The target is a TIGR00725 family protein from Myxococcia, or possibly one domain of it.

Target sequence: MSSSARTSSPPDRRKNVAVVGSASPNAEVLVLAAQVGALIRRLGCNLVCGGMAGVMAAACRGFQEAKEGLPPGPVAVGILPGEDPAQANPWVDAAVATGMGFARNALVVRSADAVVAVGGGSGTLSEIAFAWQANRPIIALVPGGGWSQILAGDKLDDRRNDRILAAQTPEEVESLLRQALGLPPAAR

The site combines helical residues, including Phe102, Phe130, Gln133 and Trp147, with loops that carry Gly146, Asp154 and Leu156. The binder is a 68-residue miniprotein with two helices, so every residue numbered above 68 here belongs to the target.

Starting binder: MSYLSEDERELAEKARALAQEYAREFDELNSEDGSGSEEDRRRFRRRRRRVIQAVIENVSDLLSFLRN

This is the structural model for those sequences.
Amino acid sequence: MSSSARTSSPPDRRKNVAVVGSASPNAEVLVLAAQVGALIRRLGCNLVCGGMAGVMAAACRGFQEAKEGLPPGPVAVGILPGEDPAQANPWVDAAVATGMGFARNALVVRSADAVVAVGGGSGTLSEIAFAWQANRPIIALVPGGGWSQILAGDKLDDRRNDRILAAQTPEEVESLLRQALGLPPAAR
Amino acid sequence: MSYLSEDERELAEKARALAQEYAREFDELNSEDGSGSEEDRRRFRRRRRRVIQAVIENVSDLLSFLRN
């Protein structure tokens, strides 16, 4: 073994991927959200979300269900609007009870190295706006509908020179996340 | 929530309501049964910018507060 004289940077920390989206999604959007959660787990990333129902819960569930056969370590983190950590959806590993209400979304996106949007009404647009202003890469899953579909491929405003990335499938989400996070390409 | 004044909170709620309604109307227009004149579609697209701007202003105020 040869380890002497080596200087190295600290290992890269585990990346965080935020999932934002509809509070009351239809069944097709729930399936998409779970697939996004599963791919985040397979990438070896932590999942970060608002910890509540809908897309958030489906993504956390998919994340947990994909654990079999994978190295341990990645966690699902719920950053809750309320003061009671017991209000997190059942698939959150670690709940952070902020009591900040809507404002907690700033913490969700600031904690993320990339953001995936699935479906969504007003809350999703706001979460995308938080991520846009925080200079995070944003991937919008088009079949999710709503603000994710409306904004896919577009700029939110002129403060950035890039665009919200459009993904037509969860497989495209995974590919775009690998690019955005500097992760190796998927093995064939 | 004390970081927003009562007026700021009311504006934020209005912006979110506009964004929610816009998304609902968008999904309806994408259905095969939804249709409208080209002028109606142009008005709808122009409204998108105003809805986005309202939400951006609310988010910007909050992010500015958190930085200070």
């Amino acid at each position: 073994m040869s380890s002497s004289a080596r200087t190295s940077s600290p290992p890269d920390r585990r990346k965080n991927v935020a999932v934002v989206g509809s509070a009351s999604p239809n069944a097709e959007v729930l399936v998409l959200a779970a697939q996004v959660g599963a791919l985040i787990r397979r990438l070896g990333c932590n999942l970060v979300c608002g910890g509540m129902a809908g897309v958030m819960a489906a993504a956390c569930r998919g994340f947990q269900e994909a654990k079999e056969g994978l190295p341990p370590g990645p966690v699902a983190v719920g950053i809750l609007p309320g003061e009671d950590p017991a209000q997190a959806n059942p698939w959150v590993d670690a709940a952070v009870a902020t009591g900040m209400g809507f404002a907690r979304n700033a913490l969700v996106v600031r904690s993320a190295d990339a953001v995936v949007a699935v479906g969504g009404g007003s809350g999703t647009l706001s979460e995308i706006a938080f991520a846009w202003q925080a200079n995070r890469p944003i991937i919008a899953l088009v079949p999710g509908g709503g603000w994710s579909q409306i904004l896919a491929g577009d700029k939110l405003d002129d403060r950035r020179n890039d665009r919200i990335l459009a993904a037509q499938t969860p497989e495209e989400v995974e590919s775009l996340l690998r690019q955005a996070l500097g992760l190796p390409p998927a093995a064939r | 929530m004390s970081y927003l004044s009562e007026d700021e909170r009311e504006l934020a709620e209005k912006a979110r309501a506009l964004a929610q309604e816009y998304a609902r109307e968008f999904d309806e227009l994408n259905s095969e049964d939804g249709s409208g004149s080209e002028e109606d579609r142009r008005r709808f697209r122009r409204r998108r910018r105003r809805v986005i701007q309202a939400v951006i202003e609310n988010v910007s105020d909050l992010l500015s507060f958190l930085r200070n």

All structures and binding outcomes come from a computational model, and none is measured. The starting binder is the current lead until a mutant improves on it.

Problem: Does F26Y/V51T undermine what the current lead does well?

Solution: Yes, predicted binding is far worse. In the lead, Phe26 on the first helix rests against the target's Gln149 and Ile150, and Val51 on the second meets Trp147. Both changes bring a hydroxyl to a largely nonpolar contact, which may be costly, but the mutant cannot be placed reliably enough to tell.

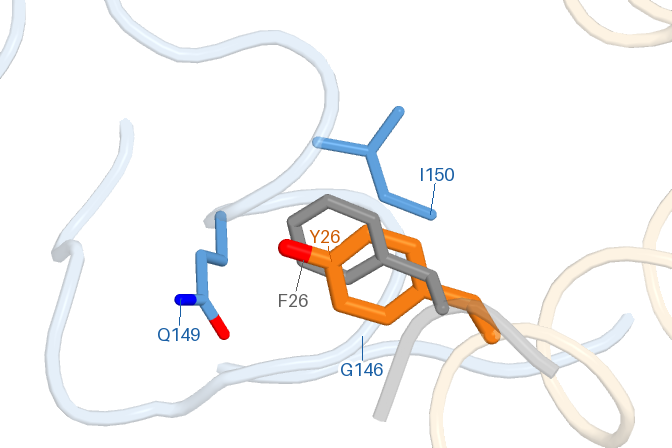
F26Y is shown near Gly146, Gln149 and Ile150, with the old side chain gray, the new one orange and target residues blue. Here and below, any dashes link polar atoms that lie close in one sampled model; the description keeps to bonds found in a majority of the models.

Problem: Were the binder to carry M1F/Y22F, how would it fare?

Solution: It is predicted to bind worse than the current lead. Neither residue at loop position 1 holds a lasting contact, and Phe22 lies against Trp147 and Ile150 just as Tyr22 does. The tyrosine hydroxyl may matter, but the contacts do not explain the loss.

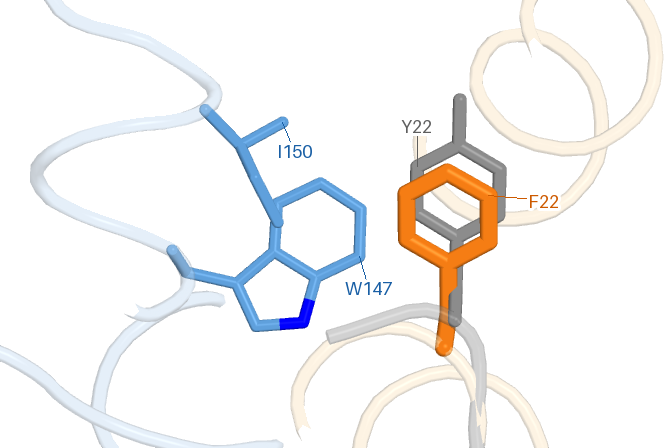
Y22F is shown with the target's Trp147 and Ile150.

Problem: Is R16K/Q20S a tighter or a looser binder?

Solution: Neither; its predicted affinity roughly matches the current lead's. On the first helix, Lys16 keeps Arg16's contact with Phe102 but not with Ser122. The short Ser20 only grazes Ser122, giving up Gln20's hydrogen bonds. These links to Ser122 therefore seem dispensable.

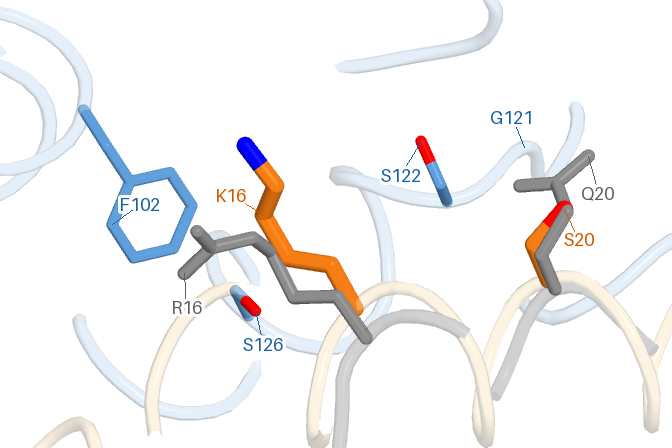
R16K/Q20S is shown with the target's Phe102, Gly121, Ser122 and Ser126.

Problem: Is binding diminished in Y3M/R16E/I56L/V59T?

Solution: No, it is predicted to improve, and this mutant becomes the current lead. On the second helix, Thr59 keeps valine's contacts with Ser126, Ala129 and Phe130 and adds a hydrogen bond to Gln133. Leu56 trades isoleucine's backbone hydrogen bond to Gln133 for packing against Ala129 and Gln133, while still meeting Leu156 and Asp157.

Met3 loses a faint contact with Met100, Glu16 touches only Phe102, and Gln20 loses a hydrogen bond to Ser122. A better fit around Gln133 is a plausible cause, though no change is tested alone.

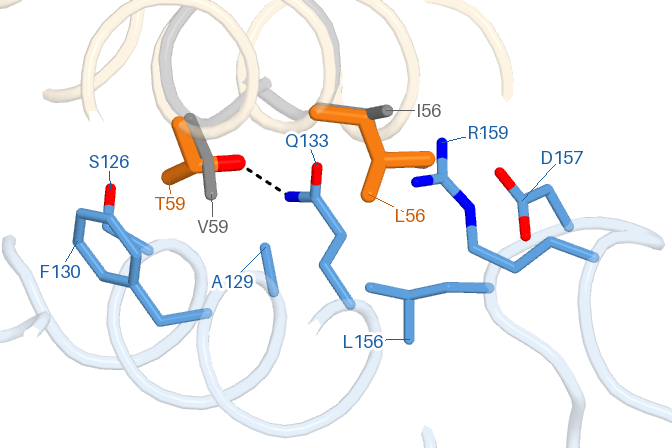
V59T and I56L are shown with the target's Ser126, Ala129, Phe130, Gln133 and Leu156.

Problem: Does Y22E/S60A undermine the current lead?

Solution: Yes, predicted binding falls sharply, and no dependable binding arrangement emerges. Glu22 puts a charge where an aromatic ring covers Trp147 and Ile150. Ser60, on the second helix, only brushes Gln133 in the lead, so losing the ring is the likelier cause.

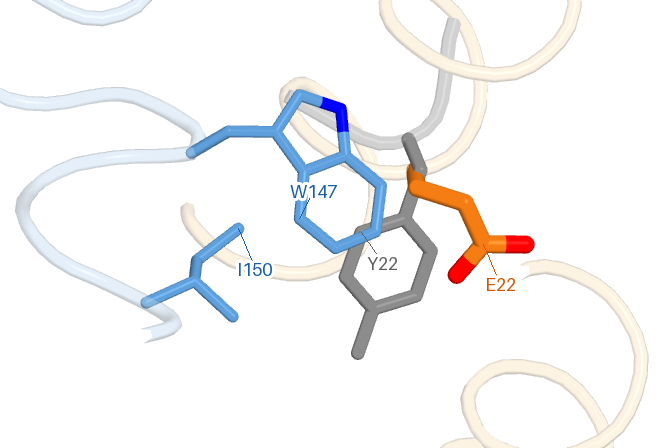
Y22E is shown with the target's Trp147 and Ile150.

Problem: How would a binder carrying I52W/L56M/L63V/L66K fare?

Solution: It is expected to bind far worse, and its placement is uncertain. All four changes fall on the second helix. In the lead, Ile52 sits among Leu125, Trp147 and Leu156, where tryptophan may be too bulky. Leu56 lies between Ala129 and Leu156, Leu63 meets Phe130 and Gln133, and Leu66 meets Ala106. Reshaping these contacts, and adding charge to the last, could also contribute.

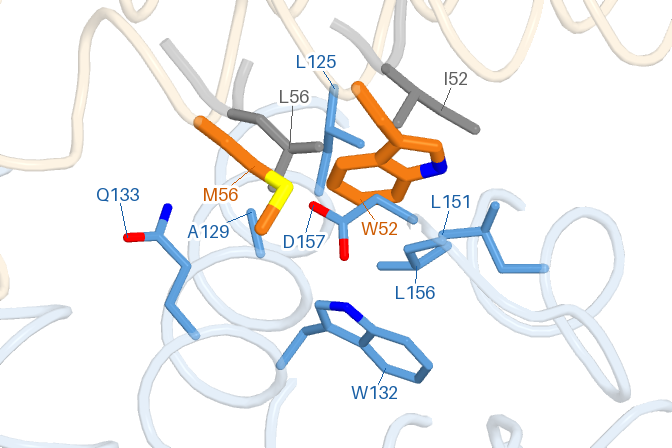
I52W/L56M is shown with the target's Leu125, Ala129, Gln133, Leu151 and Leu156.

Problem: Does A19L/F26L bind more tightly or more loosely?

Solution: More loosely, the model predicts. The small Ala19 nestles against Leu125 and Trp147, with a backbone hydrogen bond to Trp147. Leu19 loses that bond and meets Gly146 and Trp147, while Leu26 leaves Ile150 and scarcely reaches Gln149.

The binder shifts, bringing Ala15 and Leu18 onto the target, but Tyr22 leaves Trp147 and Arg48 loses its hydrogen bond to Ile150. Position 19 may lack room for leucine, though the lost ring at 26 could matter too.

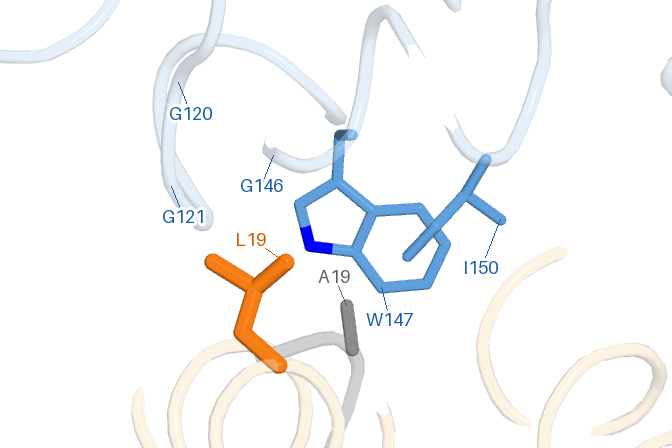
A19L is shown near Gly146, Trp147 and Ile150, with the old binder laid onto the new pose.

Problem: Is binding diminished in E16K/V51A/L56R/L62I?

Solution: Yes, greatly, according to the prediction, which yields no trustworthy complex. Ala51 offers Trp147 less surface, Arg56 puts a charge in leucine's place beside Ala129 and Leu156, and Ile62 alters the branching against Phe102, Ala103 and Phe130. Lys16 is a weaker suspect, having been tolerated in R16K/Q20S.

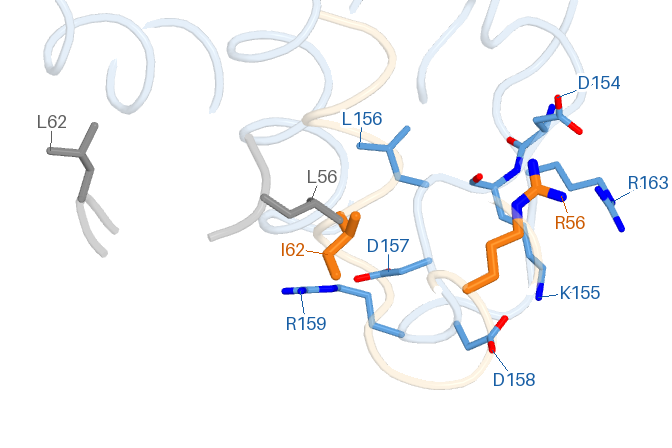
L56R/L62I is shown near Asp154, Leu156, Asp157 and Arg159, with the mutant laid onto the earlier design's pose.

Problem: Does V55I/L63I undermine the current lead?

Solution: No, it keeps pace in predicted binding, though without displacing the lead. On the second helix, Ile55 retains valine's contacts with Leu125 and Ser126, and Ile63 retains leucine's with Phe130 and Gln133. Both spots apparently accept a similar branched, nonpolar side chain.

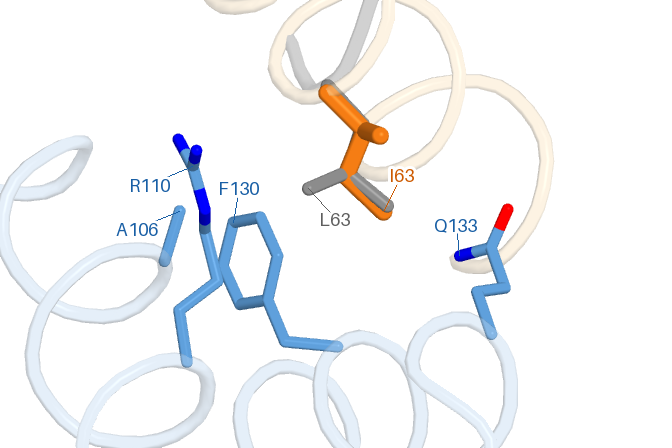
L63I is shown with the target's Ala106, Arg110, Phe130 and Gln133.

Problem: Were the binder to carry M1K/Y22W/I52Y/V55I, how would it fare?

Solution: Far worse in predicted binding, with no convincing placement. Ile55 has already been tolerated, and Met1 only skims Glu83 and Gly99. Suspicion falls on the larger side chains at 22 and 52, both of which border Trp147 in the lead and may crowd it.

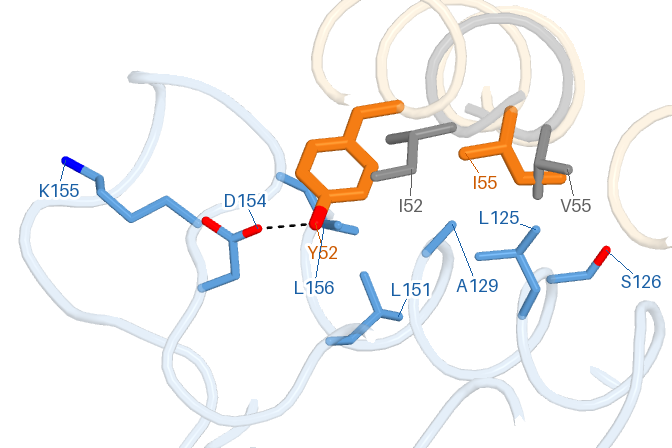
I52Y/V55I is shown with the target's Leu125, Ser126, Leu151 and Leu156.

Problem: Is Q20L/D27N/I52L/V55A tighter or looser?

Solution: It is predicted to be much looser, and its contacts cannot be read reliably. Leu20 replaces a polar neighbor of Ser122, and Asn27 removes the charge from a residue that hydrogen-bonds to Gly146's backbone. Leu52 changes shape and Ala55 shrinks, perhaps together loosening the fit around Leu125.

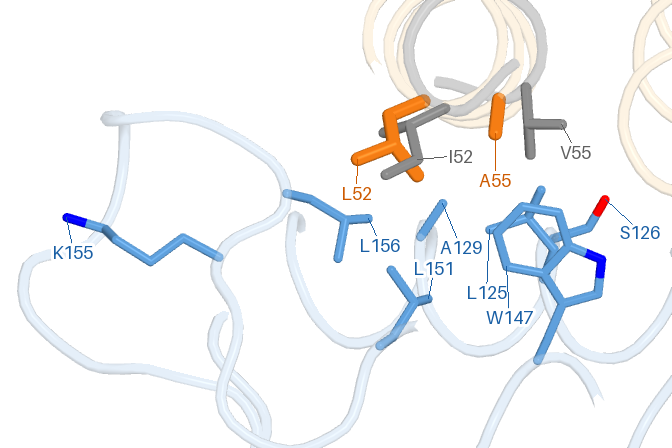
I52L/V55A is shown with the target's Leu125, Ser126, Trp147 and Leu156.

Problem: Is binding diminished in M1P/Q20D/V55R/L66H?

Solution: Yes, the model expects weaker binding despite some new contacts. Asp20 hydrogen-bonds to Ser122, Arg55 reaches Phe102 as well as Leu125 and Ser126, and Leu63 gains a backbone hydrogen bond to Arg110. However, His66 only grazes the area where leucine packs against Ala106, Glu16 leaves Phe102, and Pro1 holds no contact. Burying arginine's charge beside Leu125 may outweigh the gains.

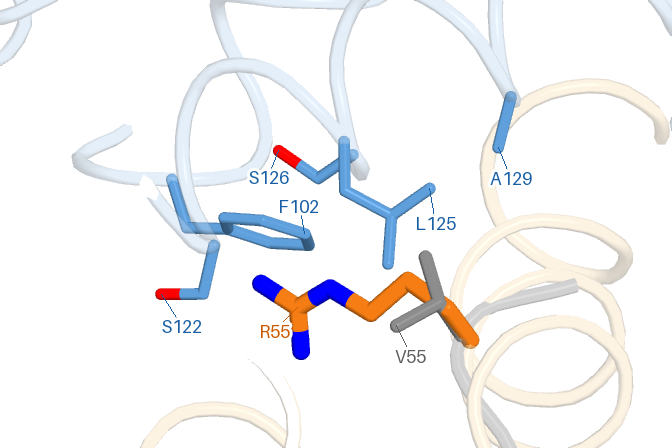
V55R is shown with the target's Phe102, Leu125 and Ser126.

Problem: Does E16A/L56A undermine the current lead?

Solution: Yes, by a large predicted margin. Ala56 makes a backbone hydrogen bond to Gln133 but gives up leucine's packing on Ala129, Gln133, Leu156 and Asp157. Nearby Thr59 loses its Ser126 contact and its hydrogen bond to Gln133. Ala16 also leaves Phe102, but the gap at 56 looks more damaging.

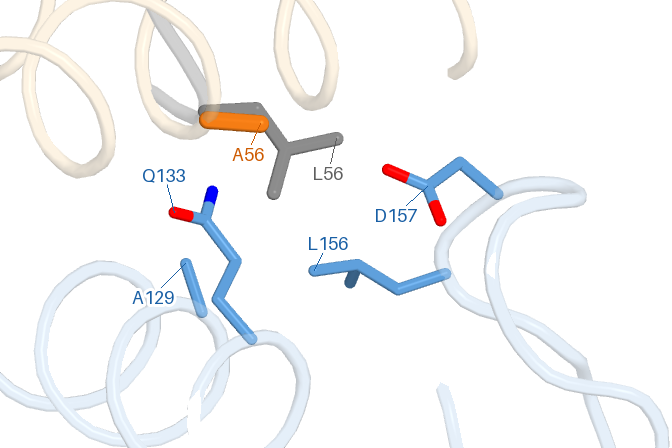
L56A is shown with the target's Ala129, Gln133, Leu156 and Asp157.

Problem: How would a binder carrying L62V/R67D fare?

Solution: Better, by prediction, so it becomes the current lead. At the end of the second helix, Arg67 has no stable partner, whereas Asp67 forms a salt bridge with the target's Arg110. Val62 preserves leucine's contacts with Phe102, Ala103 and Phe130, although Glu16 leaves Phe102. The complementary charge probably helps, but its effect is not separated from valine's.

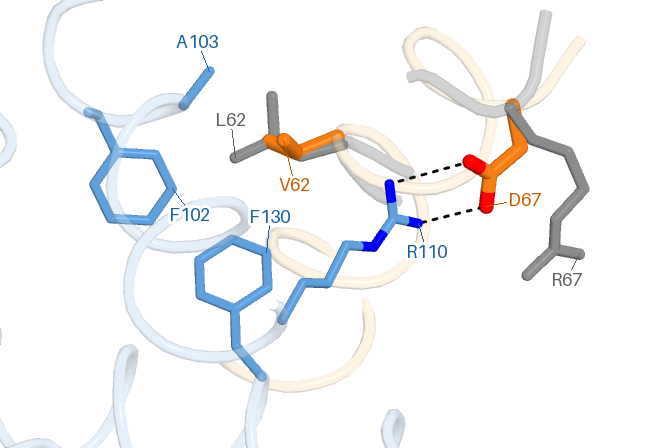
L62V/R67D is shown with the target's Phe102, Ala103, Arg110 and Phe130.

Problem: Does M3Y/A23L bind more tightly or more loosely?

Solution: It is predicted to bind more tightly and takes over as the current lead. In the opening loop, Met3 rests on Met100, whereas the restored Tyr3 packs against Ala103 and hydrogen-bonds to its backbone. On the first helix, Leu23 meets Gly146 in place of alanine's contact with Trp147.

Met1 also settles on Phe102 and Arg48 on Asp154, while Ile52 leaves Trp147 and Gln20 loses its bond to Ser122's backbone. Either a better anchored loop or the larger residue at 23 could explain the gain.

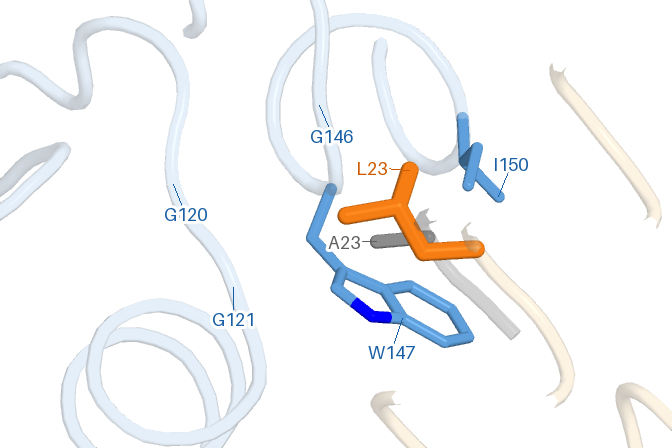
A23L is shown with the target's Gly146, Trp147 and Ile150.

Problem: Is binding diminished in V51T/N58L?

Solution: Yes, predicted binding weakens. On the second helix, Leu58 packs against Phe102, which asparagine hardly reaches, and Tyr3 and Leu4 gain contacts too. Thr51 still meets Trp147, but Arg48 no longer packs against Asp154. A hydroxyl may suit Trp147 less well than valine's methyl, which would also fit F26Y/V51T, though neither mutant isolates it.

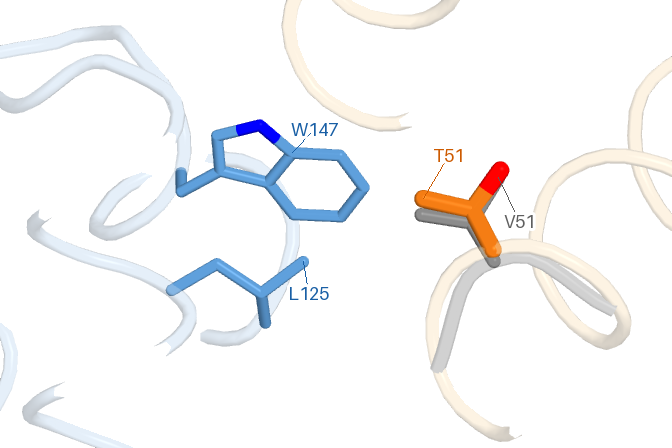
V51T is shown with the target's Leu125 and Trp147.

Problem: Does V55Y/N58H/T59V/D67E undermine the current lead?

Solution: Yes, predicted binding is far worse. Val59 loses threonine's hydrogen bond to Gln133 and its contact with Ser126. Tyr55 extends beyond Leu125 and Ser126 to Ser122, His58 meets Phe102, Glu67 keeps the Arg110 salt bridge, and Leu56 gains a backbone bond to Gln133. The missing hydroxyl at 59 and the bulk at 55 are the likeliest causes.

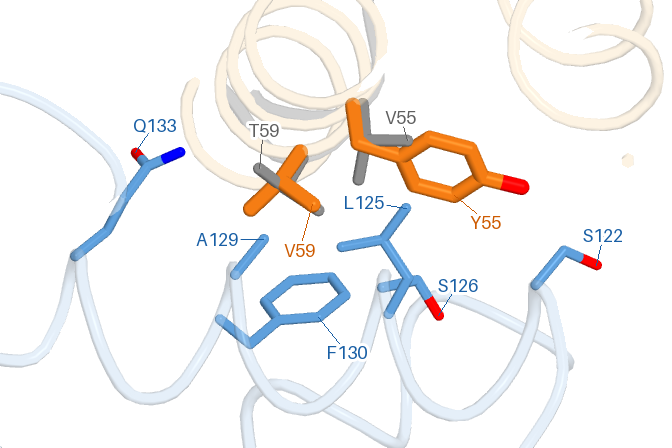
T59V and V55Y are shown with the target's Ser122, Leu125, Ser126, Phe130 and Gln133.

The best design overall is the lead reached with M3Y/A23L. It carries R16E/A23L/I56L/V59T/L62V/R67D relative to the start and is predicted to bind far better, through a confidently modelled interface.

Final binder: MSYLSEDERELAEKAEALAQEYLREFDELNSEDGSGSEEDRRRFRRRRRRVIQAVLENTSDVLSFLDN

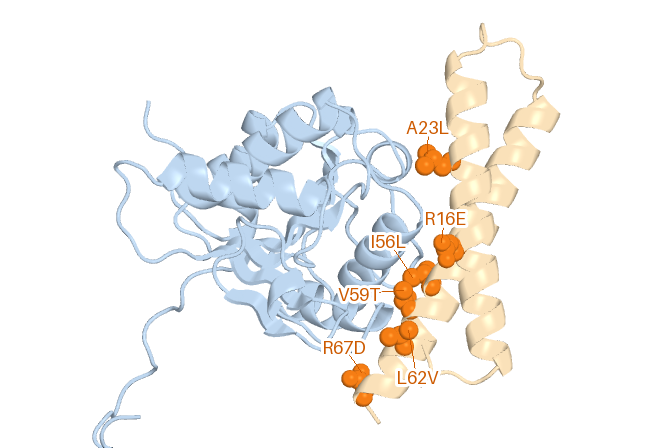
The whole final complex shows the target in pale blue and the binder in pale orange, with side chains that differ from the start as orange spheres.

What does this target want from a binder? Since the changes come in groups, each preference is an inference. Around the target's Trp147 and Ile150, the predictions favor a small Ala19, aromatic Tyr22 and Phe26, and nonpolar Val51, with Leu23 against Gly146 and Arg48 paired with Asp154.

Along the second helix they favor medium, branched side chains: Ile52 and Leu56 against Leu156, valine or isoleucine at 55 against Leu125, and Val62 and leucine or isoleucine at 63 against Phe130. Polar groups do well where they have a partner, as Thr59 has in Gln133, Asp67 in Arg110 and Tyr3 in the backbone of Ala103. Hydrogen bonds from position 20 to Ser122 appear optional.

The predictions disfavor extra bulk at 19, large rings at 52 or 55, charge at 22, 55 or 56, threonine at 51, and alanine at 51, 55 or 56.